Target, coatomer subunit zeta: MDGFMMDIIKGMCIMDNDGNRILAKYYDKNILSTLKEQKAFEKNLFNKTHRSNTEIIMLDGLTCVYKSNVDLFFYVMGNAYENELILLSVLNCLYDSISLILKKNVEKRLVLDNLEIIMLAFDEICDGGWVYI

Starting binder, a 76-residue minibinder: DLLNNPPYKALRKRMIRVAVRVHRFLFANIGNADSPRTKKVMEVYQKLKDAVQNPEGDVDQDKAHEYLDQLEELLQ

The site is a largely helical face of the target with adjoining loops. Binder helix 1 runs from target I101 and I117, past E124, to L85 and I86, while helix 2 and the loop after it meet target D96 through K104. All structures and changes in binding described here are computed, and no experiment has checked them.

## Step 1: I16E

I16E underperforms the parent sequence in silico by a wide margin. Binder I16, on helix 1, sits among target I101, I117, L120, A121 and E124, whereas the glutamate variant cannot be placed on the target with confidence. The likely cause is a negative charge forced into a mostly hydrophobic patch, beside another acid. The edit is dropped.

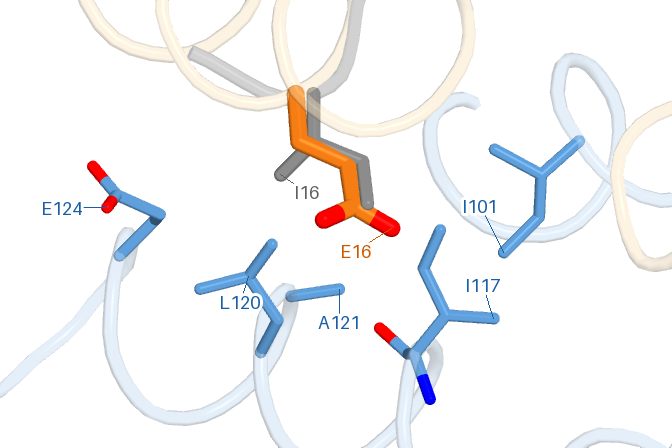
I16E laid onto the earlier design's pose, with the old side chain in gray, the new one in orange and target I101, I117, L120, A121 and E124 in blue. Here and below, any dashes link polar atoms that lie close in one sampled model; a bond that most other predictions lack is treated as absent in the text.

## Step 2: R17L

With R17L, the design heavily underperforms in silico, and I16 and R17 both stay as they began. The helix 1 arginine lies against target E124 and forms a salt bridge with it. Leucine keeps the contact but cannot pair with the charge, which probably explains the loss.

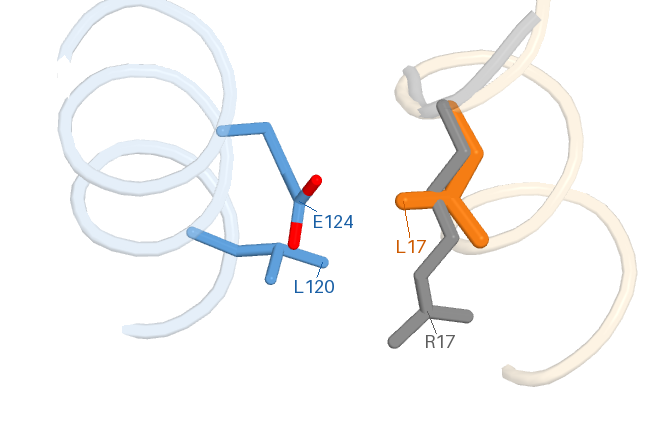
R17L shown with target L120 and E124.

## Step 3: R12Q/Q53E

R12Q/Q53E outperforms the parent sequence in silico and replaces it. On helix 1, Q12 exchanges the arginine's hydrogen bond to target N114 for one to the backbone of I101, still resting on I117. In the binder loop, E53 keeps a hydrogen bond to target S99, though not to its backbone, and stays against L100, K103 and K104.

An acid may suit those lysines, and binder M15, R24 and F27 also gain contacts, while G57 loses a backbone hydrogen bond. Neither edit can be credited alone.

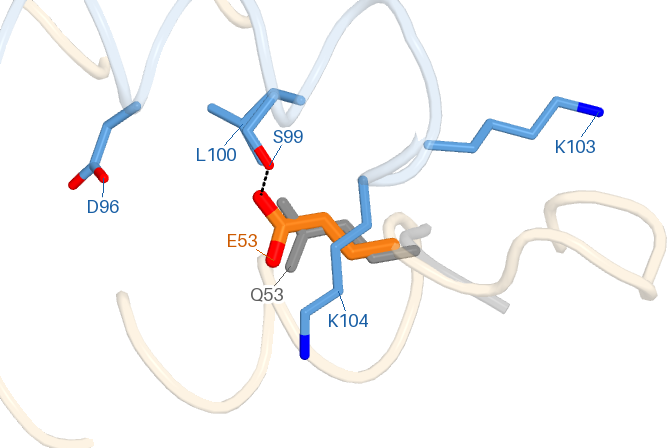
Q53E among target D96, S99, L100, K103 and K104.

## Step 4: E53F

E53F performs about level with the parent sequence in silico. Phenylalanine gives up the hydrogen bond to target S99 but still lies against S99, L100, K103 and K104. Covering this surface may therefore serve as well as a charge or hydrogen bond. E53 is retained.

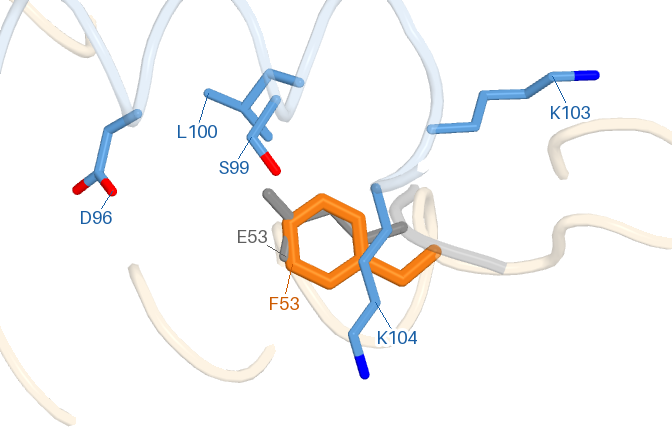
E53F with target D96, S99, L100, K103 and K104.

## Step 5: A28P/P55A

In silico, A28P/P55A makes little difference and is not kept. Binder A28, late in helix 1, touches target I133 and shares a backbone hydrogen bond with it, while loop residue P55 touches target N105. Neither replacement holds a stable contact. These outlying interactions seem dispensable, although a new salt bridge from binder K9 to target E116 could offset their loss.

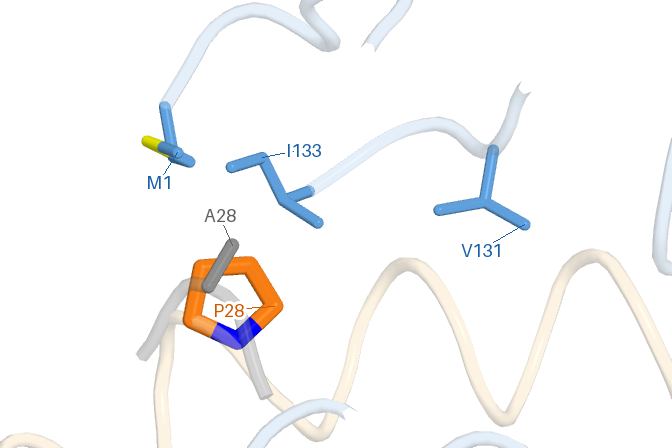
A28P near target M1, V131 and I133.

## Step 6: P6E/A28R

The P6E/A28R variant roughly matches the parent sequence in silico, so the parent stands. Binder position 6, early in helix 1, makes no lasting target contact with either side chain. R28 touches target I133 and hydrogen-bonds to its backbone, so the longer side chain finds no new partner.

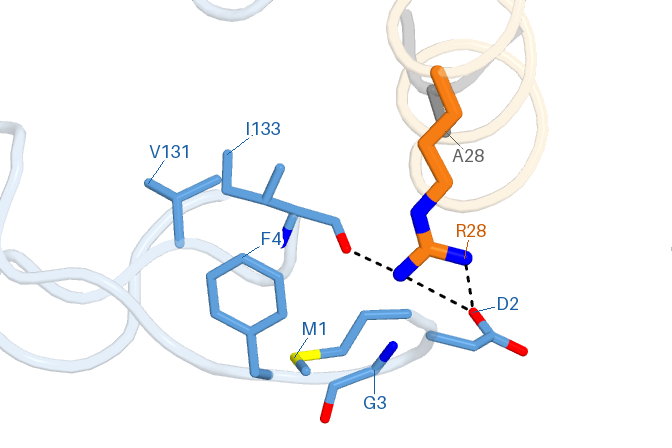
A28R beside target M1, D2, G3, F4, V131 and I133.

## Step 7: M15A/F27L

M15A/F27L leaves performance in silico essentially unchanged and is set aside. Both positions are on helix 1. Alanine only grazes target L100, which the methionine leans on. L27 loses the ring's reach to target L85 but retains I86, S89, W130, V131 and Y132, suggesting that a smaller hydrophobic residue can cover most of this patch.

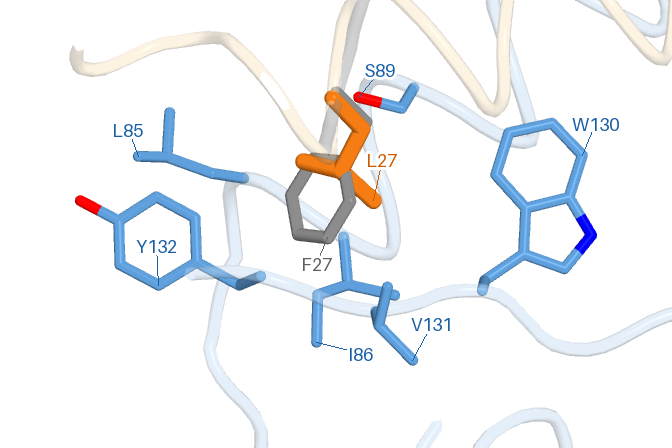
F27L with target L85, I86, S89, W130, V131 and Y132.

## Step 8: L3F

L3F outperforms in silico and becomes the parent sequence. In the binder's N-terminal loop, leucine only brushes target N114, whereas phenylalanine settles against L102. Nearby, binder L2 gains contact with target K103, Y8 hydrogen-bonds to the backbone of target I101, and Q12 packs against that residue. Binder R24 loses its bond to the target E124 backbone.

The larger hydrophobic ring plausibly anchors a loosely held end of the binder and brings its neighbours into contact.

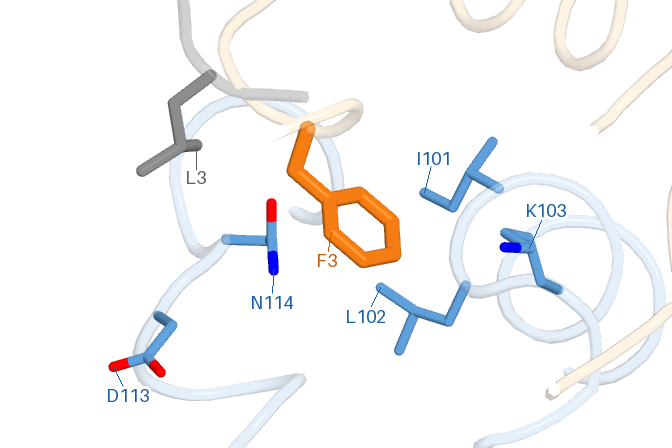
L3F near target I101, L102, K103, D113 and N114.

## Step 9: I16L/I30R

I16L/I30R neither outperforms nor underperforms in silico to any clear degree. L16 stays against target L120, A121 and E124 but no longer reaches I101 or I117. In the loop after helix 1, R30 loses the isoleucine's faint contact with target L85. Keeping position 16 hydrophobic may be enough to tolerate the altered fit. Neither edit is carried forward.

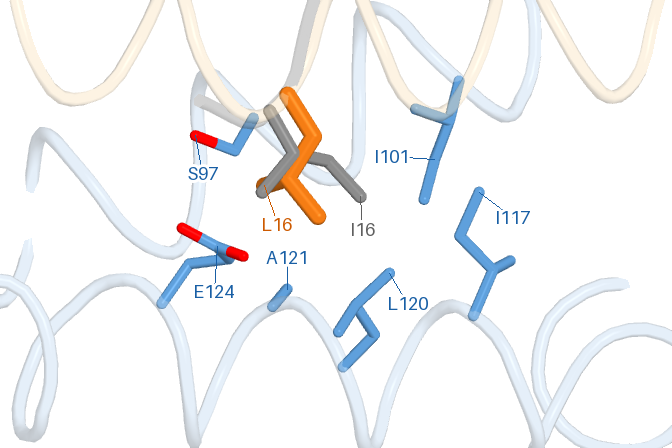
I16L with target S97, I101, I117, L120, A121 and E124.

## Step 10: G57D

G57D underperforms the parent sequence in silico and is discarded. This binder loop position hydrogen-bonds through its backbone to target K103 with either residue, so its own contacts do not explain the drop. Farther off, binder L2, F3 and Y8 lose their holds on target K103, L102 and I101. Glycine may allow a loop shape that aspartate disfavors.

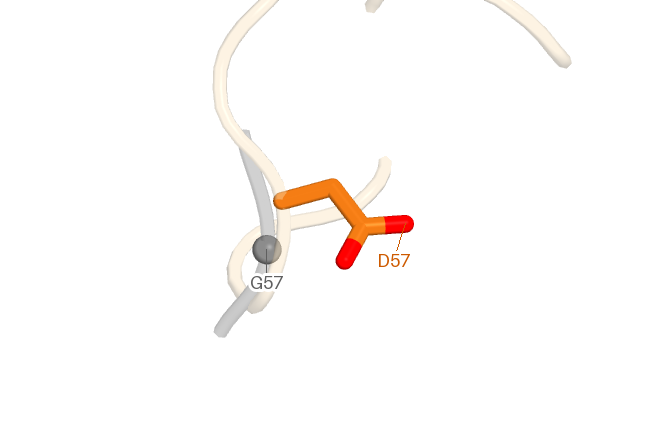
G57D, with no target residue close enough to be drawn.

## Step 11: K49P

K49P underperforms in silico, leaving the parent sequence in place. On helix 2, the lysine forms a salt bridge with target D96, while proline instead touches L100 and K104. Binder E53 gains a salt bridge to target K104, but L2 and F3 lose their contacts. Both the missing charge pair and proline's tendency to distort a helix could contribute.

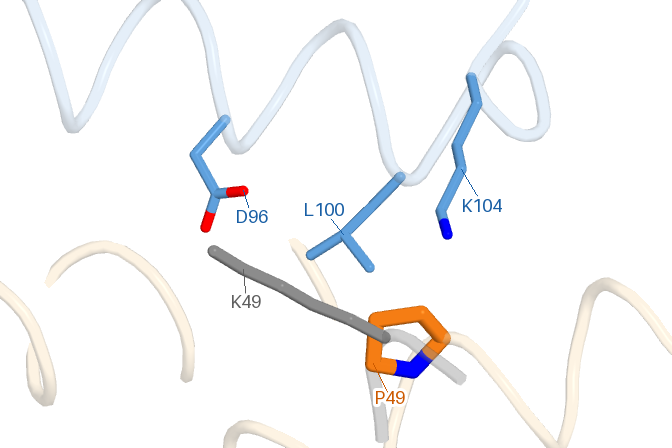
K49P with target D96, L100 and K104.

## Step 12: P7E

Performance in silico is about the same with P7E, which is not adopted. Neither residue at this early helix 1 position engages the target steadily, so the added charge has no evident partner. Binder R24 shifts its backbone partners and Y45 loses a hydrogen bond to target D96, without apparent cost.

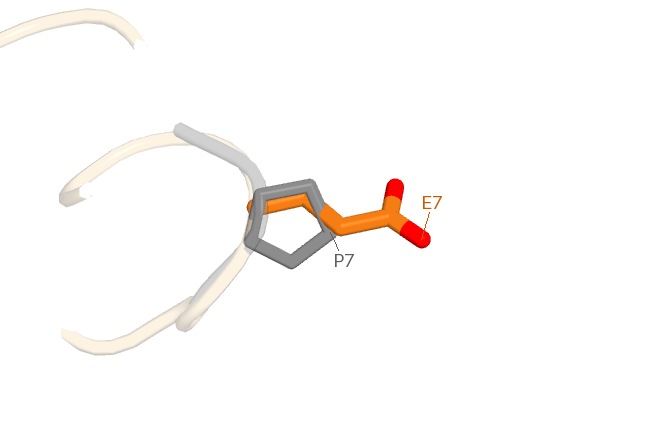
P7E, which has no target residue near enough to show.

## Step 13: I16L/L74A

I16L/L74A is on a par with the parent sequence in silico, and the parent is kept. Here L16 reaches target I101, L120, A121 and E124, missing only I117. Binder position 74, on helix 3, has no persistent target contact as leucine or alanine, consistent with little role at the interface.

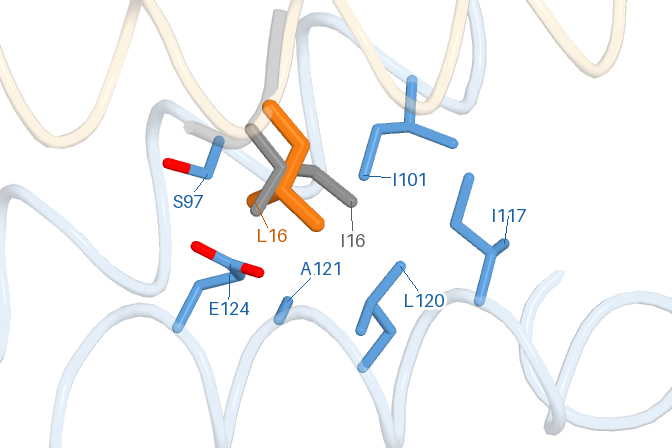
I16L amid target S97, I101, I117, L120, A121 and E124.

## Step 14: I16L

Alone, I16L gives no clear change in silico and is again passed over. Leucine loses target I117 and keeps the rest of the patch. Binder Y8 loses its hydrogen bond to target I101, while F3 gains contact with target K103. With the edit isolated, the two hydrophobic isomers look nearly interchangeable here.

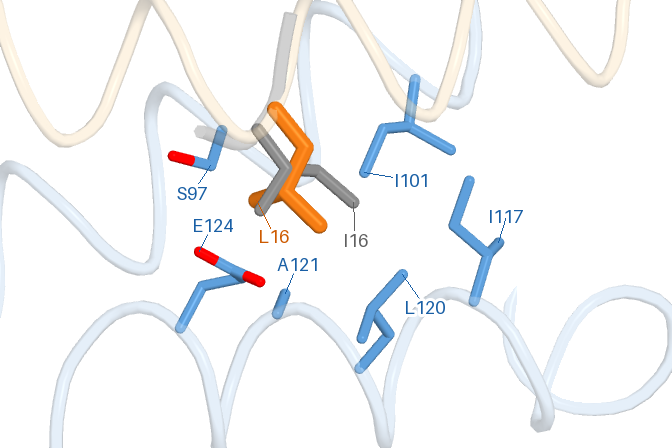
The single edit I16L with target S97, I101, I117, L120, A121 and E124.

## Step 15: K63A

K63A ties approximately with the parent sequence in silico. This helix 3 position has no regular target contact before or after, and the interface is otherwise unchanged. Its charge seems unimportant to predicted binding, and the edit is not kept.

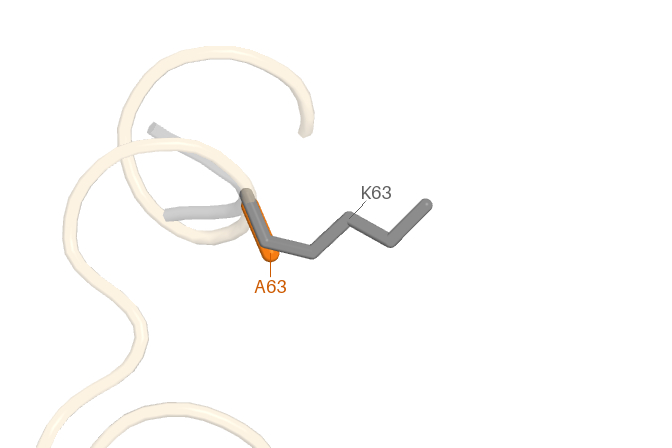
K63A, with no target residue within drawing distance.

## Step 16: I16L/K49P

Together, I16L/K49P underperforms in silico and is rejected. L16 loses target I101 and I117, and P49 trades the salt bridge to target D96 for contact with L100. Binder L2 and F3 again come off the target. Since I16L alone is neutral and K49P alone underperforms, the proline is the likelier cause.

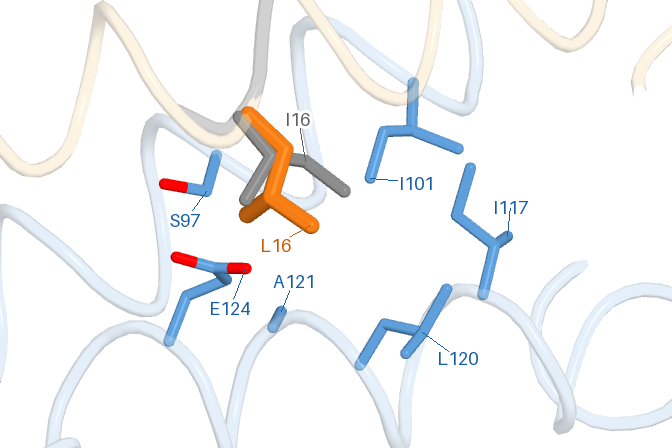
I16L from the paired edit, with target S97, I101, I117, L120, A121 and E124.

## Step 17: I16V/K49S

The parent sequence also stays after I16V/K49S, which underperforms it in silico. The shorter V16 loses target I101 but keeps I117, L120, A121 and E124. S49 hydrogen-bonds to target K104 in place of the D96 salt bridge, and binder F3 leaves target L102.

Every replacement tried at position 49 loses that bridge and underperforms, which points to the charge pair as well as helix shape. Neither of these edits is tested alone, however, so valine may share responsibility.

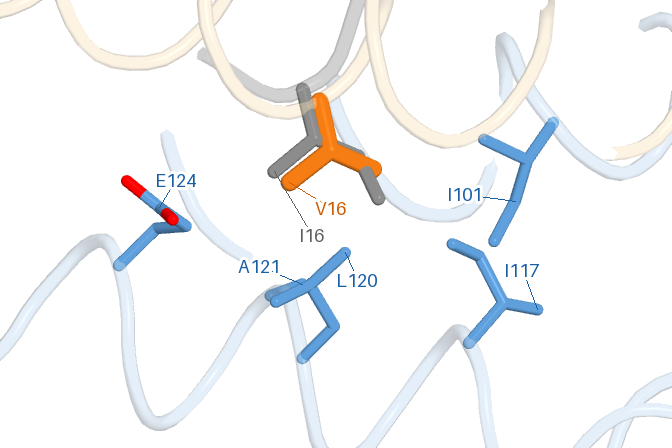
I16V with target I101, I117, L120, A121 and E124.

## The resulting design

The best design carries L3F/R12Q/Q53E. It outperforms the starting binder in silico, and its interface is predicted with confidence.

Final binder: DLFNNPPYKALQKRMIRVAVRVHRFLFANIGNADSPRTKKVMEVYQKLKDAVENPEGDVDQDKAHEYLDQLEELLQ

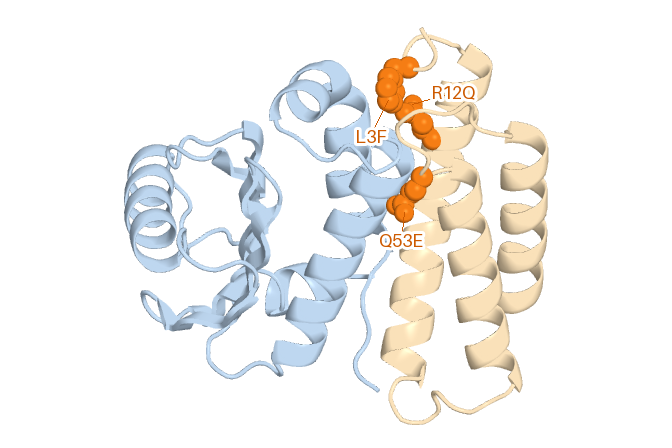
The whole final complex, with the target in pale blue, the binder in pale orange and the side chains that differ from the start as orange spheres.

## What this target favors

The predictions favor a hydrophobic side chain at binder position 16, either isoleucine or leucine, facing the target patch around I101, L120 and A121. Along the same helix, V20 meets target C93 and I125, H23 hydrogen-bonds to target D96, and R24 to the target backbone at G128 and G129, though none of these is varied. Binder position 27 accepts phenylalanine or, in a paired edit, leucine against target I86 and W130.

At the binder's N-terminus, phenylalanine is favored over leucine at position 3, where it reaches target L102. That contact disappears in every underperforming variant from step 10 onward. Q12 and E53 are favored as a pair, although position 53 also tolerates phenylalanine.

The predictions also favor basic residues near the target's acids: binder K49 for target D96, and binder R17 for target E124. The evidence for R17 comes from the starting design, and its salt bridge is not among the final contacts. Binder positions 6, 7, 63 and 74 make no steady contact and appear tolerant of the edits tried.

To preserve predicted binding, avoid an acid at binder position 16, leucine in place of R17, aspartate in place of G57, and replacements for K49 that give up its charge, particularly proline.